User: The target is a DNA-binding PadR family transcriptional regulator from Actinomycetes: MKNALGMAVLGLLMESPLHPHAMAATLRERGMDRAFKVTTGSLYDVVRALVREGWIEARETVRVGARPERTVYGLTALGREEFTAWVDRLVREPQAEYPKFLSAVSYLGALGPDGAVAALRERAERLRASVEEMRAGHQEALAQVPRLFVVEVEYAVRMAEAEIGWVEEIVADVESGRLAWPEVAE

The starting minibinder is: MRKLDTNSEKDKHLKYLFGKAFFYAKLYGDDKYRDIMIKHFMINVGLSEEEAKKVVDEYIRRH

Co-folded model of the target and the binder:
């Protein structure tokens, strides 16, 4: 199972061995559950897949009274190698990504021109607020850690700014008539 | 260090930041990143500054 949750789990296990409950708690406490879905069972499915591949292994199992069993998992030597190779492949090889926004935009016409403009403007306002927050956090982080450690924030800001630019262009095109809705037949 | 609120987006970002910083400190040079490691143990492990300094200095001494 090669997905963003699997990469995140391996990254956590590079720090220290963990049981799945602690993995989930750590992902939530660090806000990483916004980047990928951490649902009931999805984490355990990932853990089972990583064990099956030999990338992680059970280190110990603890049962305390009637509580559910706790198995602590650790990264194997193969898992360390595969994590690095996985990062290398994703950096080198563009992947097909299907953001929800792209799907919605393919049906933009369903909103009518006034509806589309209103919705896109609200999106741009929300994105501007997000960019402002990310820039402030990035600036604070640079005072504490090397730039490499937060370079993905620079990517996130640039992509959000590009999306704002596109949204504003579409709004202008709709309002000017350069992007027109089909006329309704009599 | 004030008690971090796991529902605060700012506090979640702080935990994320120093978790990843610790990942890099272990990978590339623990001795170069002493202050970063101390902050990780305070923020993500919950140690006092004194406890975190002791843990980090012992780790660096051994490596």
């Amino acid at each position: 199972m090669k997905n963003a949750l699997g990469m995140a789990v391996l990254g956590l296990l590079m720090e220290s061995p963990l049981h799945p409950h602690a993995m989930a708690a750590t992902l939530r406490e660090r806000g990483m559950d916004r980047a990928f879905k951490v649902t009931t069972g999805s984490l355990y499915d990932v853990v089972r897949a990583l064990v099956r591949e030999g990338w992680i292994e059970a280190r110990e199992t603890v049962r305390v009274g009637a509580r559910p069993e706790r198995t602590v998992y650790g990264l194997t030597a193969l898992g360390r190698e595969e994590f690095t190779a996985w990062v290398d492949r994703l950096v080198r090889e563009p992947q097909a990504e299907y953001p929800k926004f792209l799907s919605a935009v393919s049906y933009l016409g369903a909103l009518g021109p006034d509806g589309a403009v209103a919705a896109l403007r609200e999106r741009a306002e929300r994105l501007r607020a997000s960019v402002e927050e990310m820039r402030a956090g990035h600036q604070e982080a640079l005072a504490q850690v090397p730039r490499l450690f937060v370079v993905e924030v620079e990517y996130a800001v640039r992509m959000a700014e590009a999306e704002i630019g596109w949204v504003e262009e579409i709004v202008a095109d709709v309002e000017s008539g350069r992007l027109a809705w089909p006329e309704v037949a009599e | 260090m004030r008690k971090l609120d796991t529902n605060s987006e700012k506090d979640k970002h702080l935990k994320y930041l120093f978790g990843k910083a610790f990942f890099y400190a272990k990978l590339y040079g623990d001795d170069k990143y002493r202050d970063i490691m101390i902050k990780h143990f305070m923020i993500n492990v919950g140690l006092s500054e004194e406890e975190a300094k002791k843990v980090v200095d012992e780790y660096i001494r051994r490596h």

Expert: All structures and binding outcomes here are computed, not measured, and may be mistaken.

User: Would ordering E9P and K15L give me a better binder?

Expert: No, a far worse one is predicted. Binder E9 grazes target R34 and K15 rests on target E29, but the variant has no reliable placement. Proline may disturb the first helix, and leucine gives up a charge suited to glutamate.

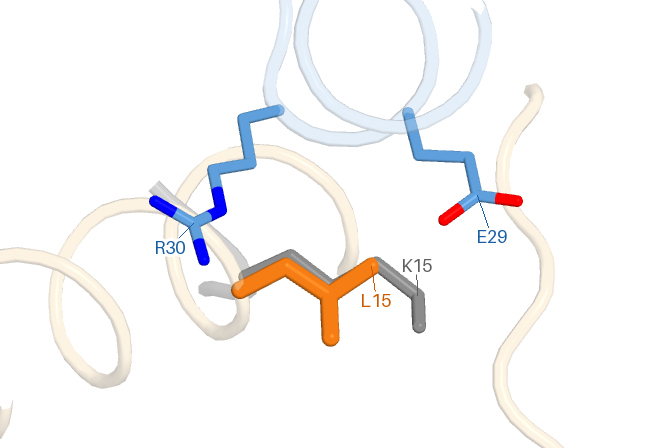
K15L by target E29 and R30, with the old side chain gray, the new orange and target residues blue. The close-ups each come from a single predicted structure, whose polar contacts are dashed; the description keeps to bonds found in a majority of the models.

User: Characterise the effect of F18I, K20V and Y24H.

Expert: Very unfavourable: predicted binding suffers. Binder F18 meets target Q144, Y24 covers target L148 and F149, and K20 bonds to the target's E152 and F149 backbone. Valine cannot make those bonds, perhaps one reason no convincing complex emerges.

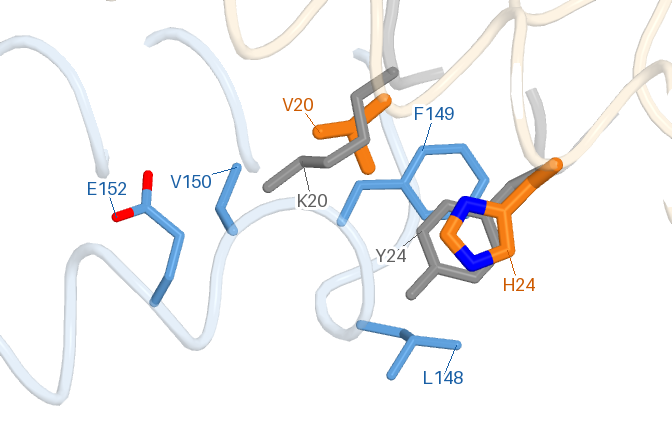
K20V and Y24H by target L148, F149 and E152.

User: Can the K12E, L17F, K26V variant out-bind the parent?

Expert: No, it is predicted to fall far short. Binder K12, L17 and K26 meet target E29, A141 and the E15 backbone, respectively. The variant's position is uncertain; charge repulsion, crowding or a lost hydrogen bond could each contribute.

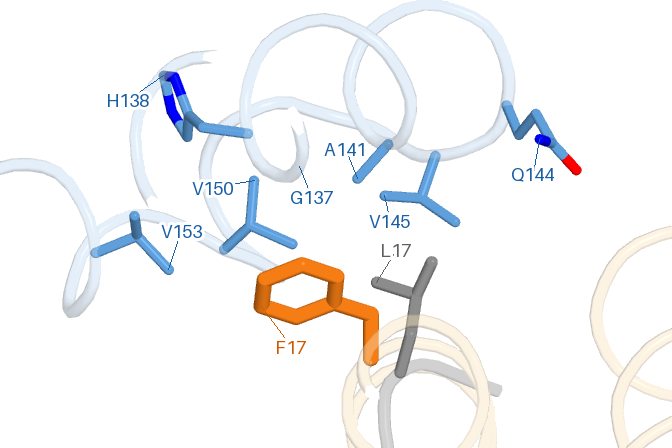
L17F by target A141, V145 and V150.

User: Will Y16S, A25Y and I36L let the binder engage more strongly?

Expert: No, far less strongly in the prediction, with no dependable pose. Binder I36 touches target V145, while A25 has no steady partner. Y16 lies against target R30 and M32 and hydrogen-bonds to E152, a reach serine probably cannot match.

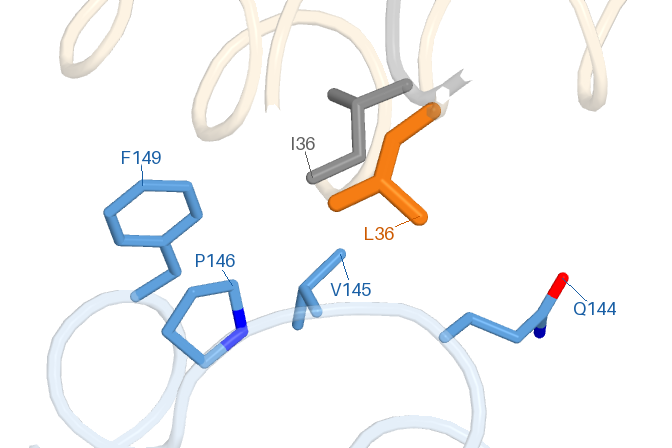
I36L overlaid on the parent's pose, by target V145 and P146.

User: How would K12F, K15E and Y24V change the interaction?

Expert: They are expected to weaken it greatly, leaving the new contacts unclear. Both binder lysines lean on target E29, which glutamate might repel, and valine offers target L148 and F149 less surface than tyrosine.

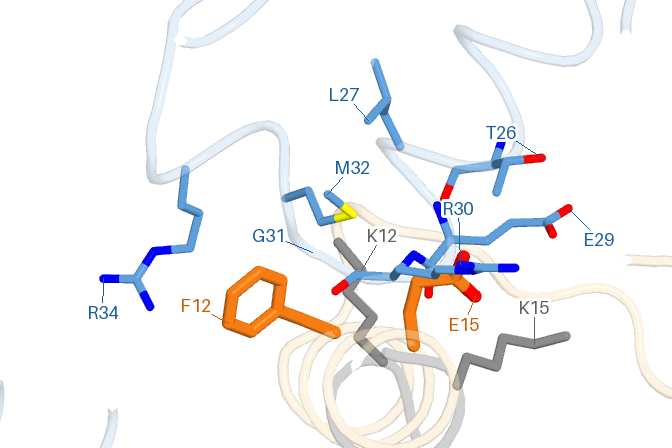
K12F and K15E overlaid on the parent's pose, by target E29 and R30.

User: Would ordering K10R, G19L and A21Q give me a better binder?

Expert: No, the prediction is far worse, without a trustworthy pose. Binder K10 skims target E140, G19 skims target E15 and R30, and A21 sits against target F149. Larger side chains may not fit at those last two sites.

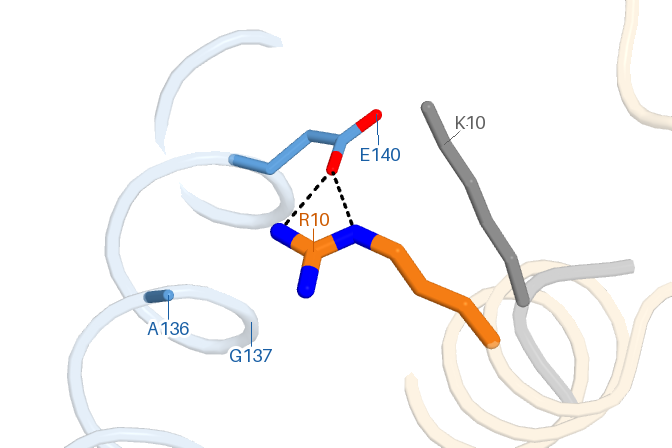
K10R by target A136, G137 and E140.

User: Characterise the effect of H13F and F23I.

Expert: Very favourable: predicted binding improves greatly, making this the parent. Binder H13 only brushes target G137, whereas F13 settles against G137, A141 and V153, plausibly because a nonpolar ring suits that patch. I23 keeps target M14 and trades F83 for E15. Neither swap is tested alone.

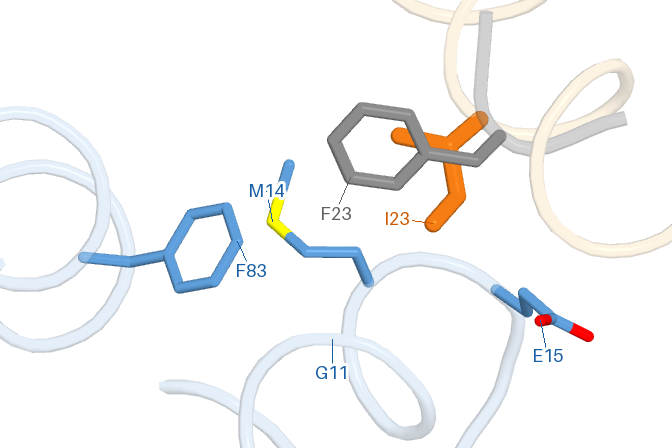
F23I by target M14, E15 and F83.

User: Can the R2Y, Y24F, Y33R variant out-bind the parent?

Expert: No, it falls far short in the prediction and cannot be placed reliably, despite removing a like charge near target R126. Binder Y24 and second-helix Y33 both touch target F149, with Y33 also on P146. Arginine may suit that nonpolar surface poorly.

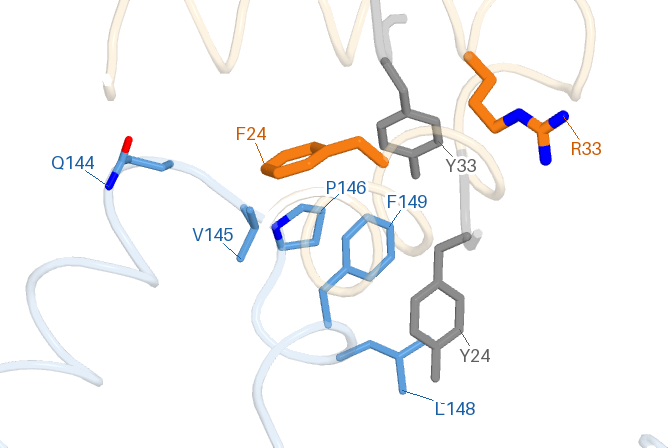
Y24F and Y33R overlaid on the parent's pose, by target P146 and F149.

User: Will E9P and K15L let this parent engage more strongly?

Expert: No, less strongly, as modelled. Binder P9 loses E9's salt bridge to target R34, and L15 hardly reaches target E29 and R30, where lysine packs. Either loss could matter.

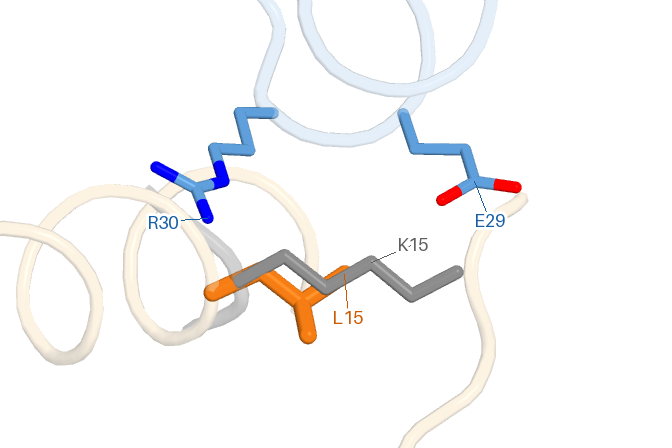
K15L by target E29 and R30.

User: How would E9P, I23F and H63R change the interaction?

Expert: They are predicted to weaken it sharply, with no credible pose. In the parent, E9 pairs with target R34, I23 touches target M14 and E15, and H63 has no lasting contact. Proline is a suspect, since all three variants carrying it fare worse.

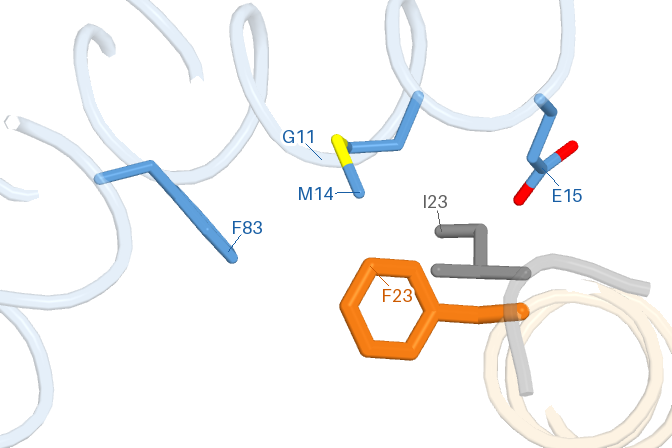
I23F by target M14, E15 and F83.

User: Would ordering K15L, I23F and A25W give me a better binder?

Expert: Yes, a better one is predicted, and it becomes the parent. Binder F23 adds target F83 to M14 and E15, suggesting useful aromatic packing. L15 keeps target E29 but loses R30, and W25, like alanine, makes no steady contact. The credit cannot be divided, though earlier setbacks with K15L or I23F all include E9P.

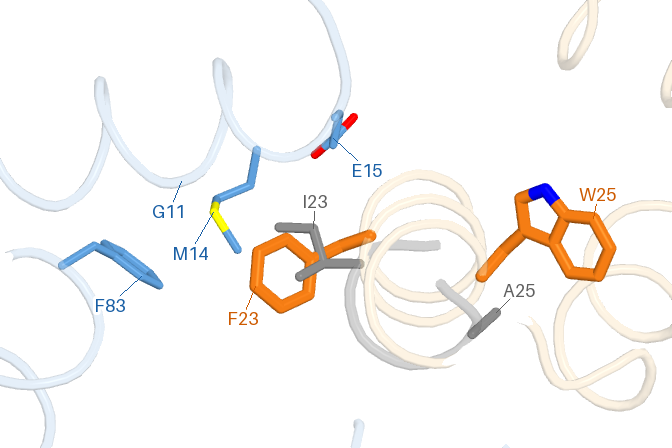
I23F and A25W, with target M14, E15 and F83.

User: Characterise the effect of K20F and F22L.

Expert: Unfavourable: computed binding suffers. Binder F20 still touches target F149, but loses lysine's hydrogen bond to that backbone and its salt bridge to target E152. L22 keeps F22's contact with target E15, so the lost polar bonds seem the likelier cause.

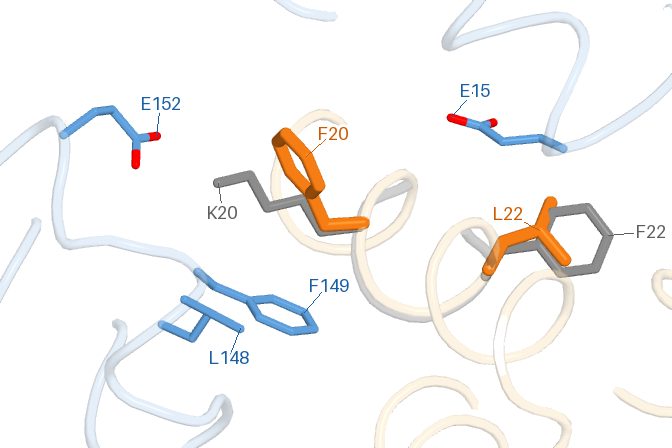
K20F and F22L by target E15, F149 and E152.

User: Can the L15D, F23I variant out-bind the parent?

Expert: No, it is expected to fall far short, with its placement unresolved. Binder L15 rests on target E29, and F23 on target M14, E15 and F83. An earlier parent tolerates I23, so repulsion between binder D15 and target E29 is more suspect.

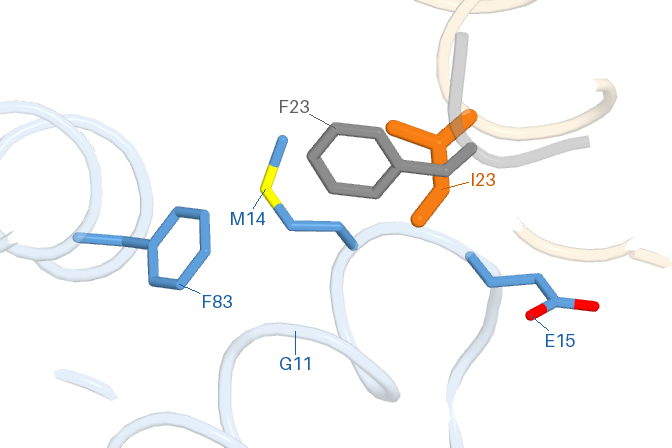
F23I by target M14, E15 and F83.

User: Will K10H, K39H and H40Y let the binder engage more strongly?

Expert: No, less strongly, by prediction. Binder H10 replaces a salt bridge to target E140 with a hydrogen bond and packing. H39 loses lysine's hold on the target's A143 backbone and Q144, and Y40 loses a faint Q144 contact. Lysine's length and charge may both matter.

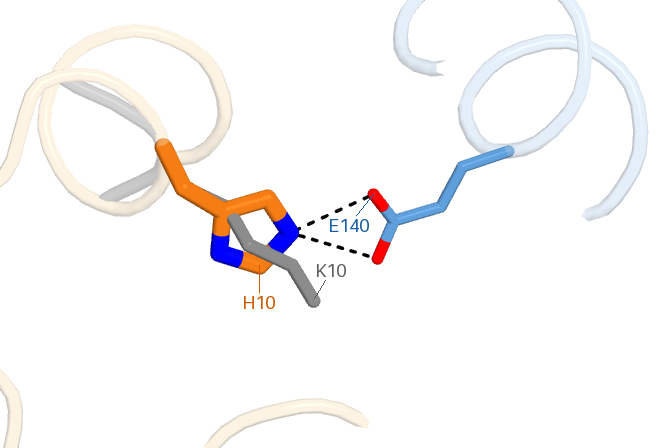
K10H by target E140.

User: How would K12R, Y16R and H40F change the interaction?

Expert: They likely wouldn't change its predicted strength, so the parent stays. Binder R12 still lies along target E29, R30 and G31, and F40, like histidine, grazes target Q144. R16 keeps target R30 and M32, trading a hydrogen bond to E152 for one to the R30 backbone, which may compensate.

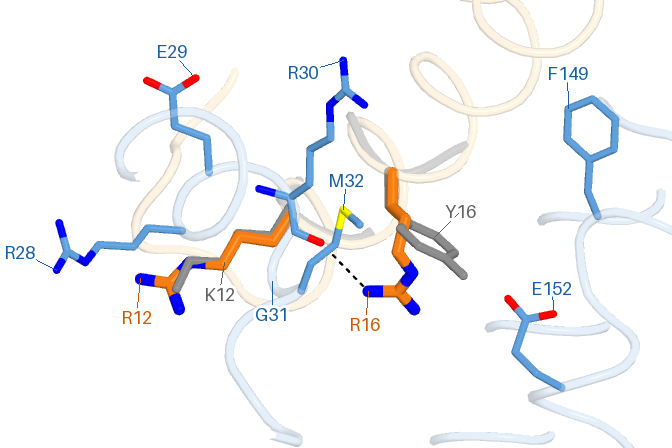
K12R and Y16R by target E29, R30, M32 and E152.

User: Would ordering F23Y and Y24R give me a better binder?

Expert: No, a worse one is expected. Binder Y23 keeps target M14 but loses E15 and F83, perhaps because its hydroxyl fits poorly. R24 still touches target F149, though without an aromatic ring.

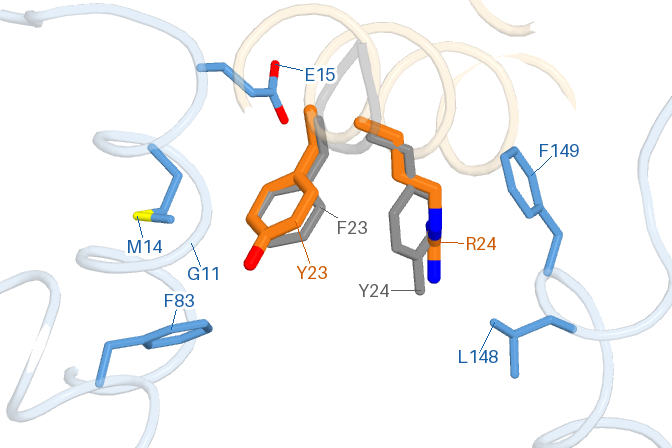
F23Y and Y24R by target M14, F83 and F149.

User: Characterise the effect of L17A, K32P and I36V.

Expert: Unfavourable: modelled binding suffers. Binder A17 keeps target V145 but loses A141, while V36 adds target F149 to P146. Position 32 has no steady contact either way. Thinner packing at 17 or proline in the second helix could be responsible.

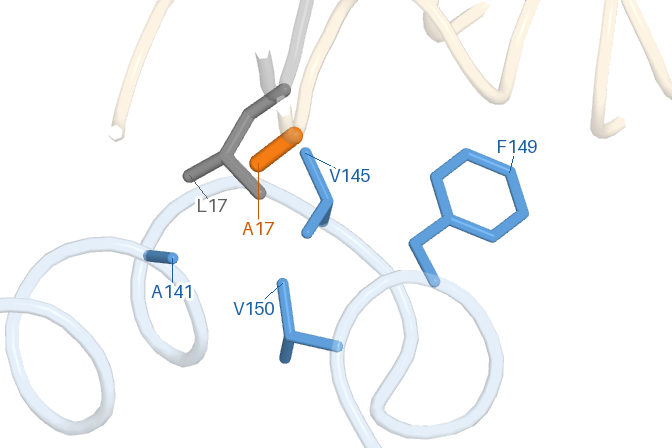
L17A by target A141 and V145.

User: Which design comes out best?

Expert: The one carrying H13F, K15L and A25W, with F23 restored. It has a confidently modelled interface and is predicted to bind far better than the start: MRKLDTNSEKDKFLLYLFGKAFFYWKLYGDDKYRDIMIKHFMINVGLSEEEAKKVVDEYIRRH

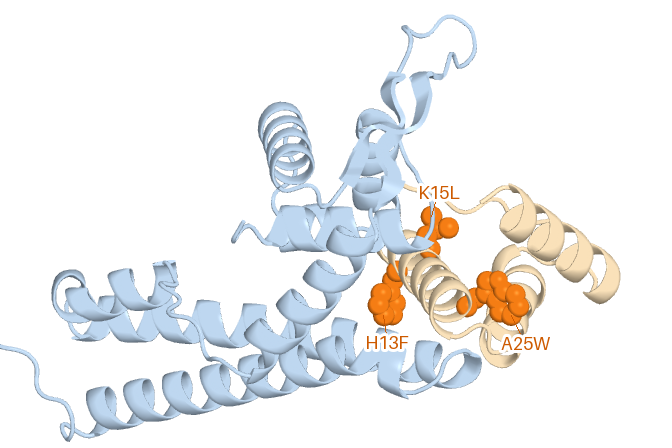
The final complex, with the target pale blue, the binder pale orange and side chains differing from the start as orange spheres.

User: What does this target want from a binder?

Expert: The predictions favour a first helix with large nonpolar side chains: F13 on target V153, L17 on target A141 and V145, and F23 on target M14 and F83. Binder Y24, Y33 and small A21 gather around target F149.

They also favour complementary charges, pairing binder E9, K10 and K20 with target R34, E140 and E152, while binder K39 reaches the target's A143 backbone. Binder position 16 appears to need a long hydrogen-bonding side chain, such as tyrosine or arginine. Contacts do not explain any benefit from W25.

They disfavour variants with helical prolines, acids at binder 12 or 15 near target E29, nonpolar replacements for K20, or added bulk at 19 and 21. Because the swaps always come in groups, each preference remains an inference.